Fitting a minibinder to ribosomal protein S24e

How do you grip a patch of protein where a few oily side chains sit among many charges? Covering the oily groups can pay well, but nearby charges then need partners or continued access to water. That is the problem posed by this site on 30S ribosomal protein S24e from Candidatus Pacearchaeota.

The target sequence, possibly one domain of the protein: MNIEREFRNNLLKRKEIELEVESESNSGYEGIRKIIVEKFGSDGSLVVVKKLAGNFGSNKFHASVFIYDSQEAIGKTEIKKKEKKK

The starting design, an 89-residue minibinder: MDEDEFEIERYIERGERLVEELRRGDESAVERLARLIIMMAEILLSKMPDPELREALREMVKEVREKRSEILLVQAFRSLKSLHKEFFQ

Every structure and binding outcome here comes from computer prediction, and nothing has been measured in an assay.

The binder initially meets the target with its third and fourth helices and the loop before the third. They face the target's strand residues R5, F7 and R14, its loop residue L11, and its helical K76 and T77. Each step edits the current lead, the best design so far, and is compared with it.

What is the impact of D50->Y/E52->Q/S79->M/E86->N on binding strength? Prediction: it decreases. The binder's D50 and E52 form salt bridges with target K76, and its E86 with target R14. All three charges disappear, while methionine adds bulk against target L11. The variant has no reliable pose, so lost charge pairing is only a plausible cause.

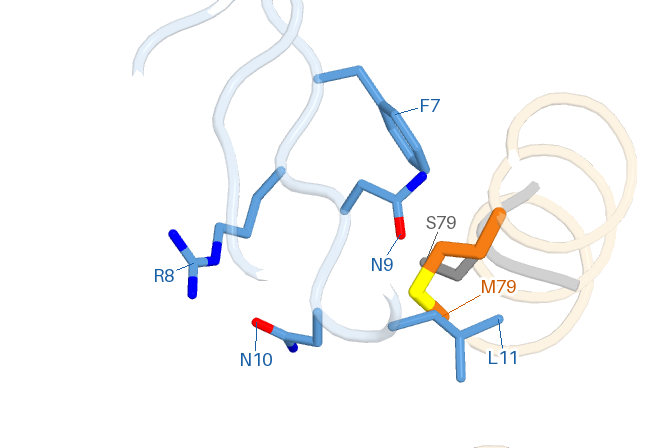
S79->M near target F7, N9 and L11, with the old side chain gray, the new one orange and target residues blue. Here and below, any dashes link polar atoms that lie close in one sampled model; the discussion ignores those that don't recur across predictions.

If we swap in L57->N/S82->R/L83->I/E86->Q, does the binder hold on any differently? Prediction: yes, it loses much of its hold. Binder L57 and L83 both rest against target L11, and one turns polar while the other changes shape. Near target R14, an acid vanishes and an arginine arrives. Either change could hurt, and the model cannot place the variant with confidence.

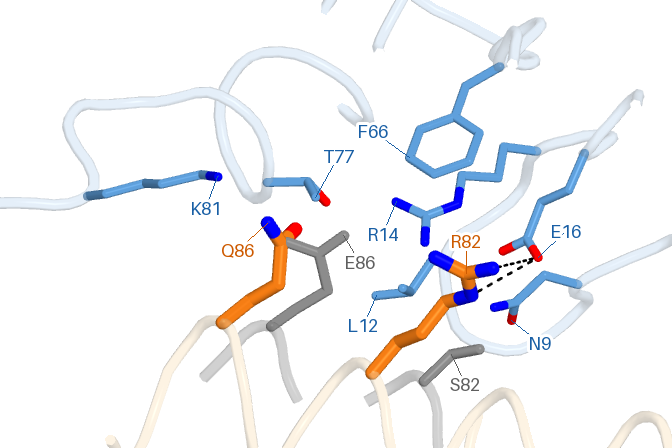
S82->R and E86->Q near target R14, E16 and T77.

Would D50->W/S79->L/S82->M be preferred over the current lead? Prediction: no, the lead binds far better. Tryptophan cannot keep the salt bridge to target K76, and two small serines on helix 4 grow into bulky groups near target L11 and R14. Crowding is possible, but no dependable pose shows it.

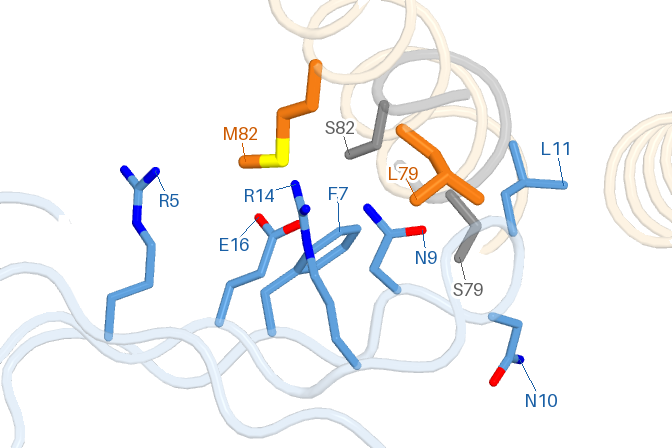
S79->L and S82->M near target N9, L11, R14 and E16.

Does E5->L/E52->D/Q75->E/R78->K disrupt association with the target? Prediction: no, association is promoted. The shorter D52 keeps the salt bridge to target K76, though it now lies near target E72. Binder E75 and K78 lean on target F7 as their predecessors did, with K78 still near the like-charged target R5. Position 5, on helix 1, has no steady contact either way. The contacts do not explain the gain, and all four edits enter the current lead.

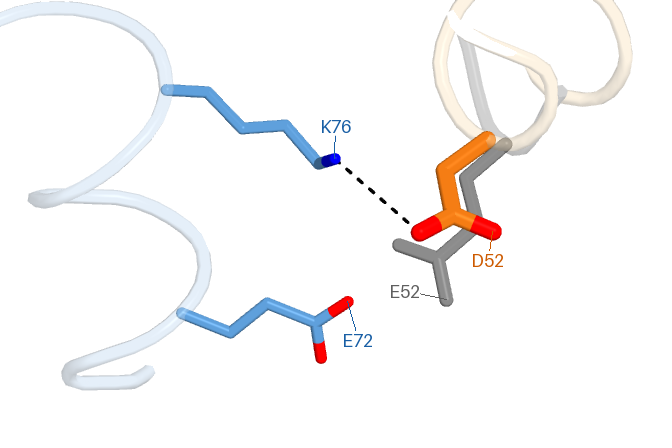
E52->D beside target E72 and K76.

How would you characterise the impact of K78->W on the bound state? Prediction: the bound state is stabilised. Lysine puts a positive charge beside target R5, whereas tryptophan lays a broad neutral ring against both R5 and F7. Less repulsion and more shared surface probably explain the gain.

Elsewhere, binder E86 settles against target R14, and binder F87 gains a backbone hydrogen bond to target K84. Binder D50 and L53 lose close packing with target K76, and binder K81 approaches target R5. W78 joins the current lead.

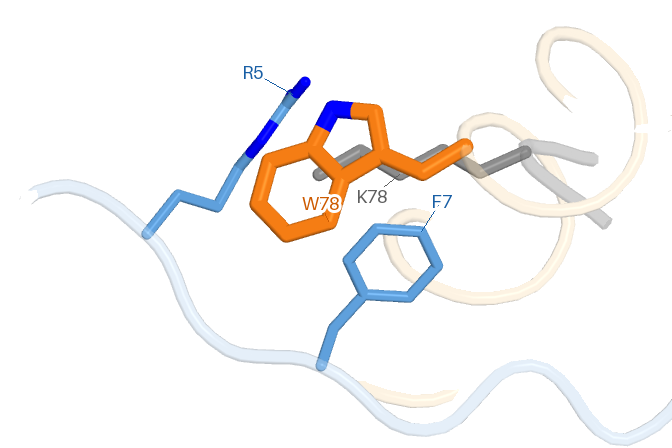
K78->W beside target R5 and F7.

What does P49->E/R68->A/L72->S do to binding strength? Prediction: it is essentially unaffected. These two loop positions and one on helix 4 make no steady target contact before or after, which probably explains their tolerance. The lead stays.

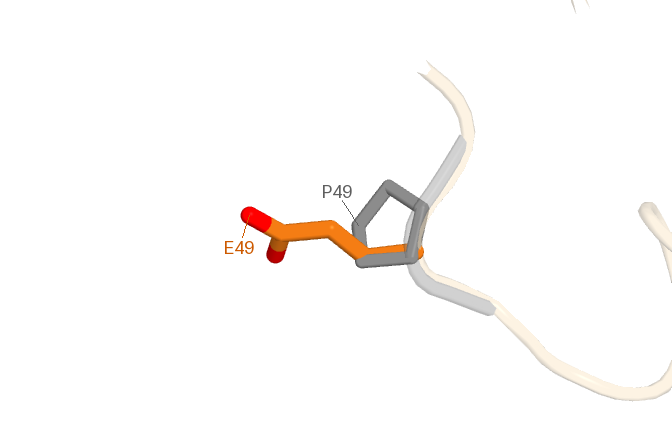
P49->E, with no target residue close enough to draw.

With A56->D/L80->S/F87->I swapped in, does the binder's hold change? Prediction: yes, it weakens greatly. Binder A56 sits against target L11, and the aspartate only grazes L11 and K13. Serine gives up L80's light touch on L11, and isoleucine loses F87's contacts with target K80 and K84. Binder L57 and M60 also leave L11, and W78 leaves target R5, suggesting that the whole interface loosens.

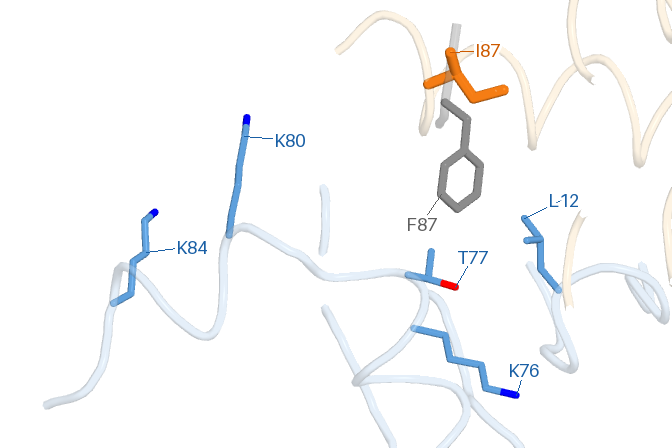
F87->I near target L12, T77, K80 and K84.

Would F87->D engage the target better than the current lead? Prediction: no, the lead binds far better. Phenylalanine, near the end of helix 4, lies against target K80 and bonds to K84 through the backbone. Aspartate merely brushes target K81. An acid might seem a natural partner for these lysines, but this single edit suggests that a large ring matters more here than opposite charge.

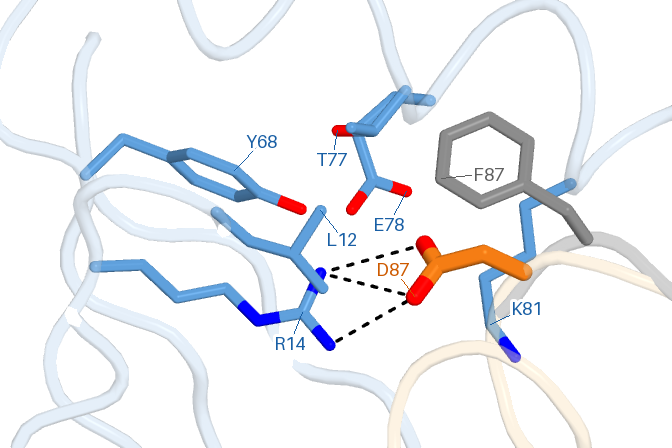
F87->D near target L12, T77, E78 and K81, with the old binder laid onto the new pose.

Does K67->S/H84->F/F87->Y disrupt association? Prediction: no, it is about the same. Binder positions 67 and 84 make no steady contact. Tyrosine trades F87's contacts for light touches on target L12, K76 and T77. Binder S79 also loses a hydrogen bond to target N9, and binder E86 its salt bridge to target K81. Keeping a similar ring may be enough, though the contacts do not show why. These edits are dropped.

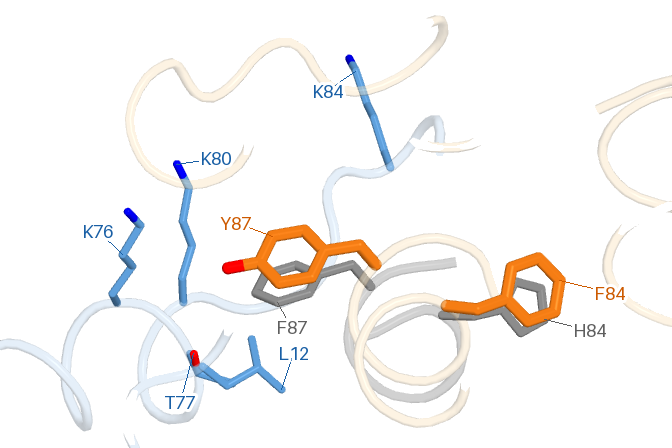
F87->Y and H84->F near target L12, K76, T77 and K80.

How does D50->E/L57->K/F87->Q affect the bound state? Prediction: it is strongly destabilised. Binder D50 now pairs with target K76 and K80, and glutamate at least preserves its charge. Likelier culprits are a lysine facing the oily target L11 and the loss of the ring at binder position 87, but no trustworthy pose emerges.

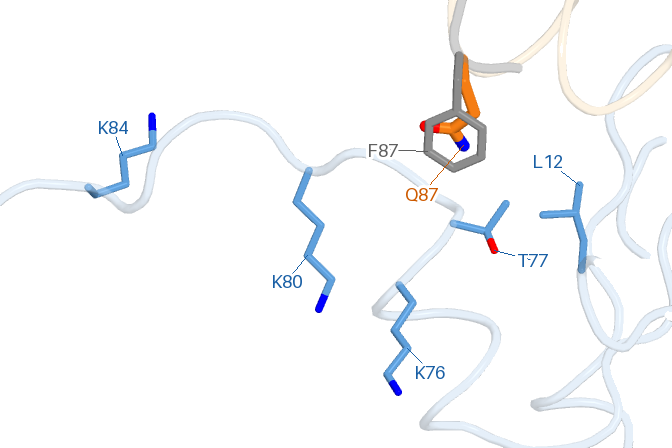
F87->Q near target L12, T77, K80 and K84.

What is the impact of M48->V on binding strength? Prediction: it is about unchanged. Neither side chain at this loop position steadily touches the target. Binder L53 closes in on target L11 while S79 loses its hydrogen bond to target N9, with no clear net benefit. The lead keeps M48.

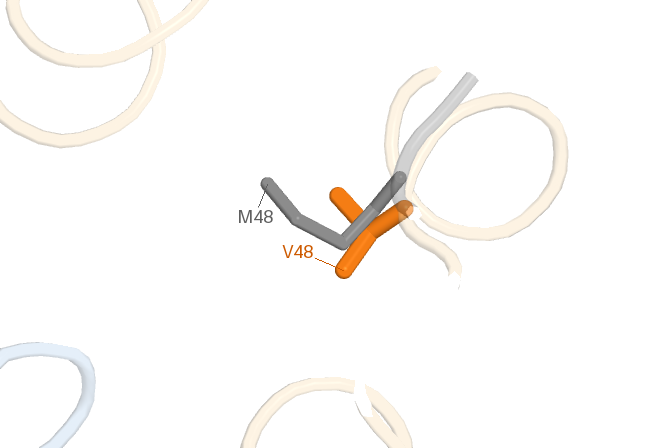
M48->V, with no target residue within drawing range.

If we swap in W78->F/S82->G/L83->Q/F87->I, does the binder hold on differently? Prediction: yes, far less well. Along helix 4, the ring against target R5 and F7 shrinks, S82's hydrogen bond to target E16 becomes impossible, a polar group faces target L11, and F87's ring disappears. Glycine can also weaken a helix. The pose is too uncertain to apportion blame.

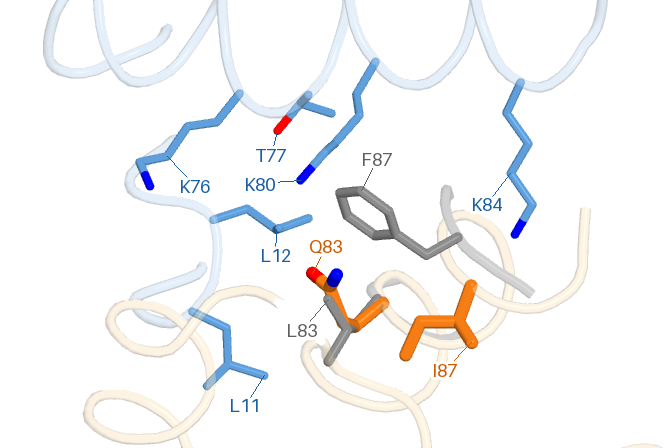
F87->I and L83->Q near target L11, L12 and T77, with the variant laid onto the earlier design's pose.

Would L57->I/W78->F/S82->R/F87->H be preferred to the current lead? Prediction: no, the lead is much stronger. The binder's contact with target L11 changes shape, and both rings on this face get smaller. Arginine could in principle pair with target E16, as S82 does by hydrogen bonding, but it also brings positive charge near target R14. The model finds no convincing arrangement.

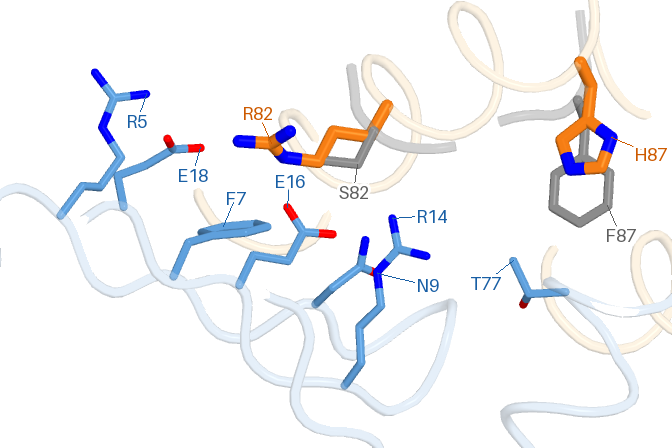
S82->R and F87->H near target R14, E16 and T77.

Does D50->W/L53->M/S82->F/F87->W disrupt association? Prediction: yes, severely. Binder D50's salt bridges and S82's hydrogen bond are traded for rings, L53 changes at the edge of target L11 and L12, and position 87 grows. The placement is unreliable, but extra oily bulk appears to be no substitute for matched polar partners.

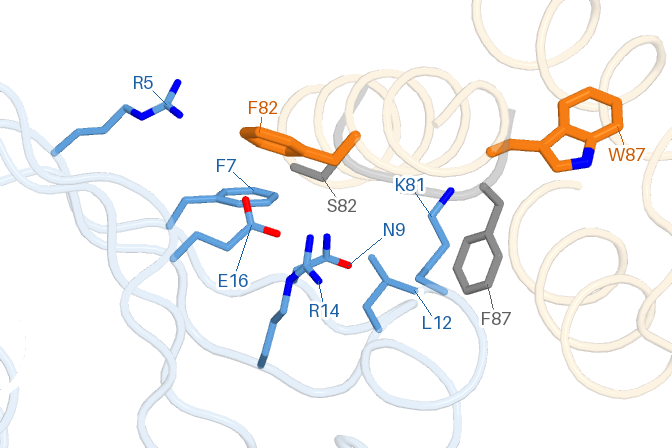
F87->W and S82->F near target L12, R14, E16 and K81.

How would you characterise the effect of F6->R/A56->G/V74->I/F87->Y on the bound state? Prediction: it is largely unaltered. Binder positions 6 and 74 have no steady contact, and glycine only skims target L11 where alanine sat against it. Tyrosine again lightly touches target L12, K76 and T77, supporting the idea that it can stand in for phenylalanine. Nothing carries forward.

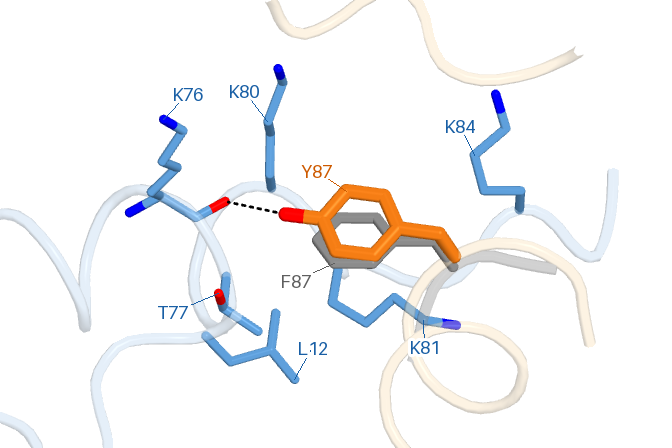
F87->Y near target L12, K76, T77 and K80.

What does E75->M/W78->V/L83->V/E86->W do to binding strength? Prediction: it falls sharply. Both binder residues against target F7 change, including the tryptophan that also covers R5. The side chain against target L11 shortens, and E86's salt bridges to target R14 and K81 are removed. Without a credible pose, the individual effects stay unresolved.

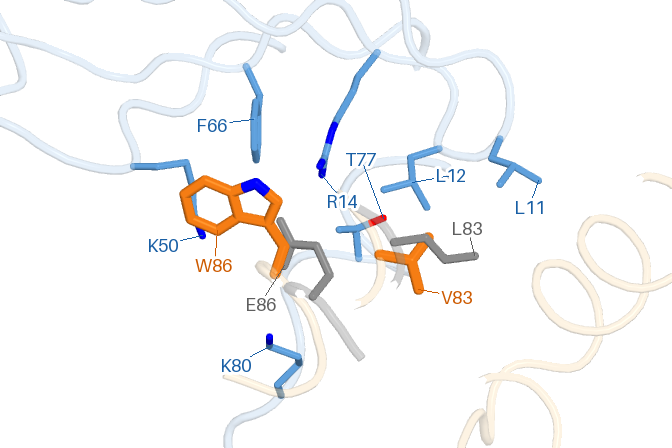
E86->W and L83->V near target L11, L12, R14 and T77.

With M60->Q swapped in, does the binder hold on any differently? Prediction: not really. On helix 3, glutamine meets target L11 just as methionine does. Its similar length probably preserves the contact while its polar tip can reach water. The lead retains M60.

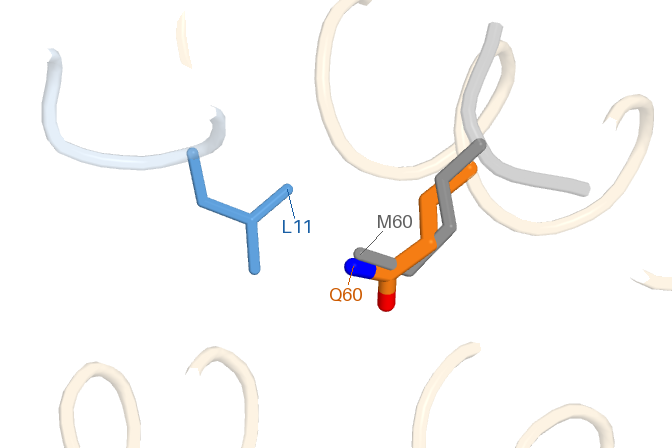
M60->Q beside target L11.

Would D52->E/E75->V/L83->E be preferred over the current lead? Prediction: no, the lead binds far better. Position 52 stays acidic, as it was in the starting design, for pairing with target K76. Valine shortens the reach toward target F7, and glutamate puts a charge where L83 meets target L11. Burying that charge is a likely cost, although the pose is unresolved.

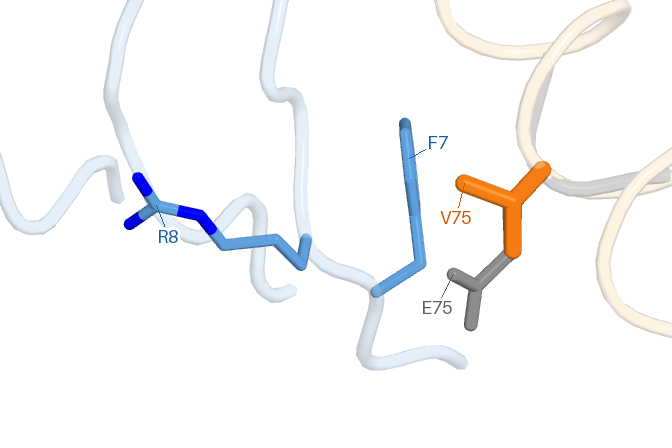
E75->V near target F7 and R8, with the variant laid onto the earlier design's pose.

Does M48->V/P49->E/L83->V disrupt association? Prediction: no, association is promoted. The two loop positions still make no steady contact, but V83 nestles against both target L11 and L12, where leucine engaged only L11. Binder D50 now lies against target K76, L53 against L11 and F87 against L12, while the hydrogen bonds to target N9 and K84 are lost.

The smaller side chain may let the surfaces fit more closely. Each loop edit appeared earlier without benefit, which points toward V83, but it is never tested alone and also appeared in a much weaker variant. All three edits are kept.

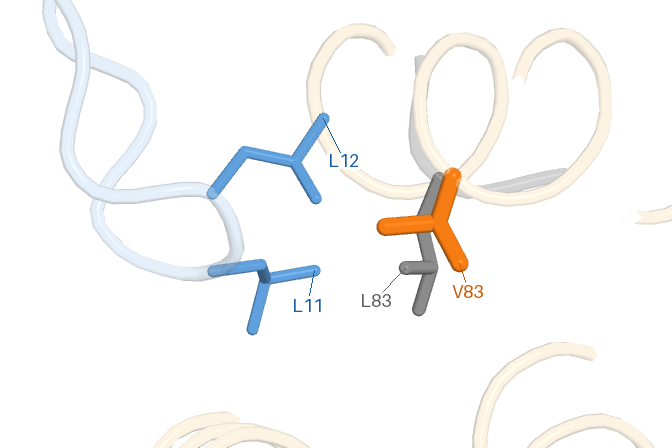
L83->V beside target L11 and L12.

That makes the best design overall, with a confidently modelled interface and far better predicted binding than the start: MDEDLFEIERYIERGERLVEELRRGDESAVERLARLIIMMAEILLSKVEDPDLREALREMVKEVREKRSEILLVEAFWSLKSVHKEFFQ

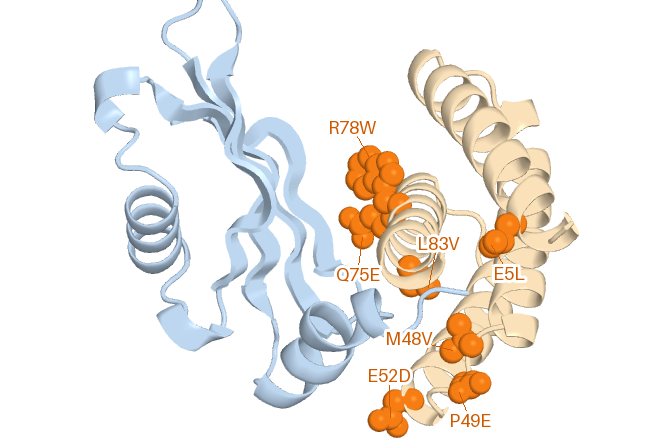
The final complex, with the target pale blue, the binder pale orange and side chains that differ from the start as orange spheres.

What does this target want? The predictions favor a mostly nonpolar cradle around target L11, formed by binder L53, A56, L57, M60, S79, L80 and V83, with V83 also reaching target L12. Glutamine is tolerated at 60. Two binder rings flank this cradle: tryptophan at 78, against target R5 and F7, and phenylalanine at 87, against target L12 and T77. Tyrosine appears acceptable at 87.

Around them, the predictions favor binder acids at 50 and 52 for target K76, glutamate at 86 for target R14 and K81, and serine at 82 for target E16. Binder E75 adds contact with target F7.

The clearest things to avoid are aspartate at binder position 87 and lysine in place of tryptophan at 78. Variants with polar or charged groups at 57 or 83, bulky groups at 79 or 82, or no acid at 50 or 86 are also predicted to bind worse, though those edits always come in combination, so each warning is tentative.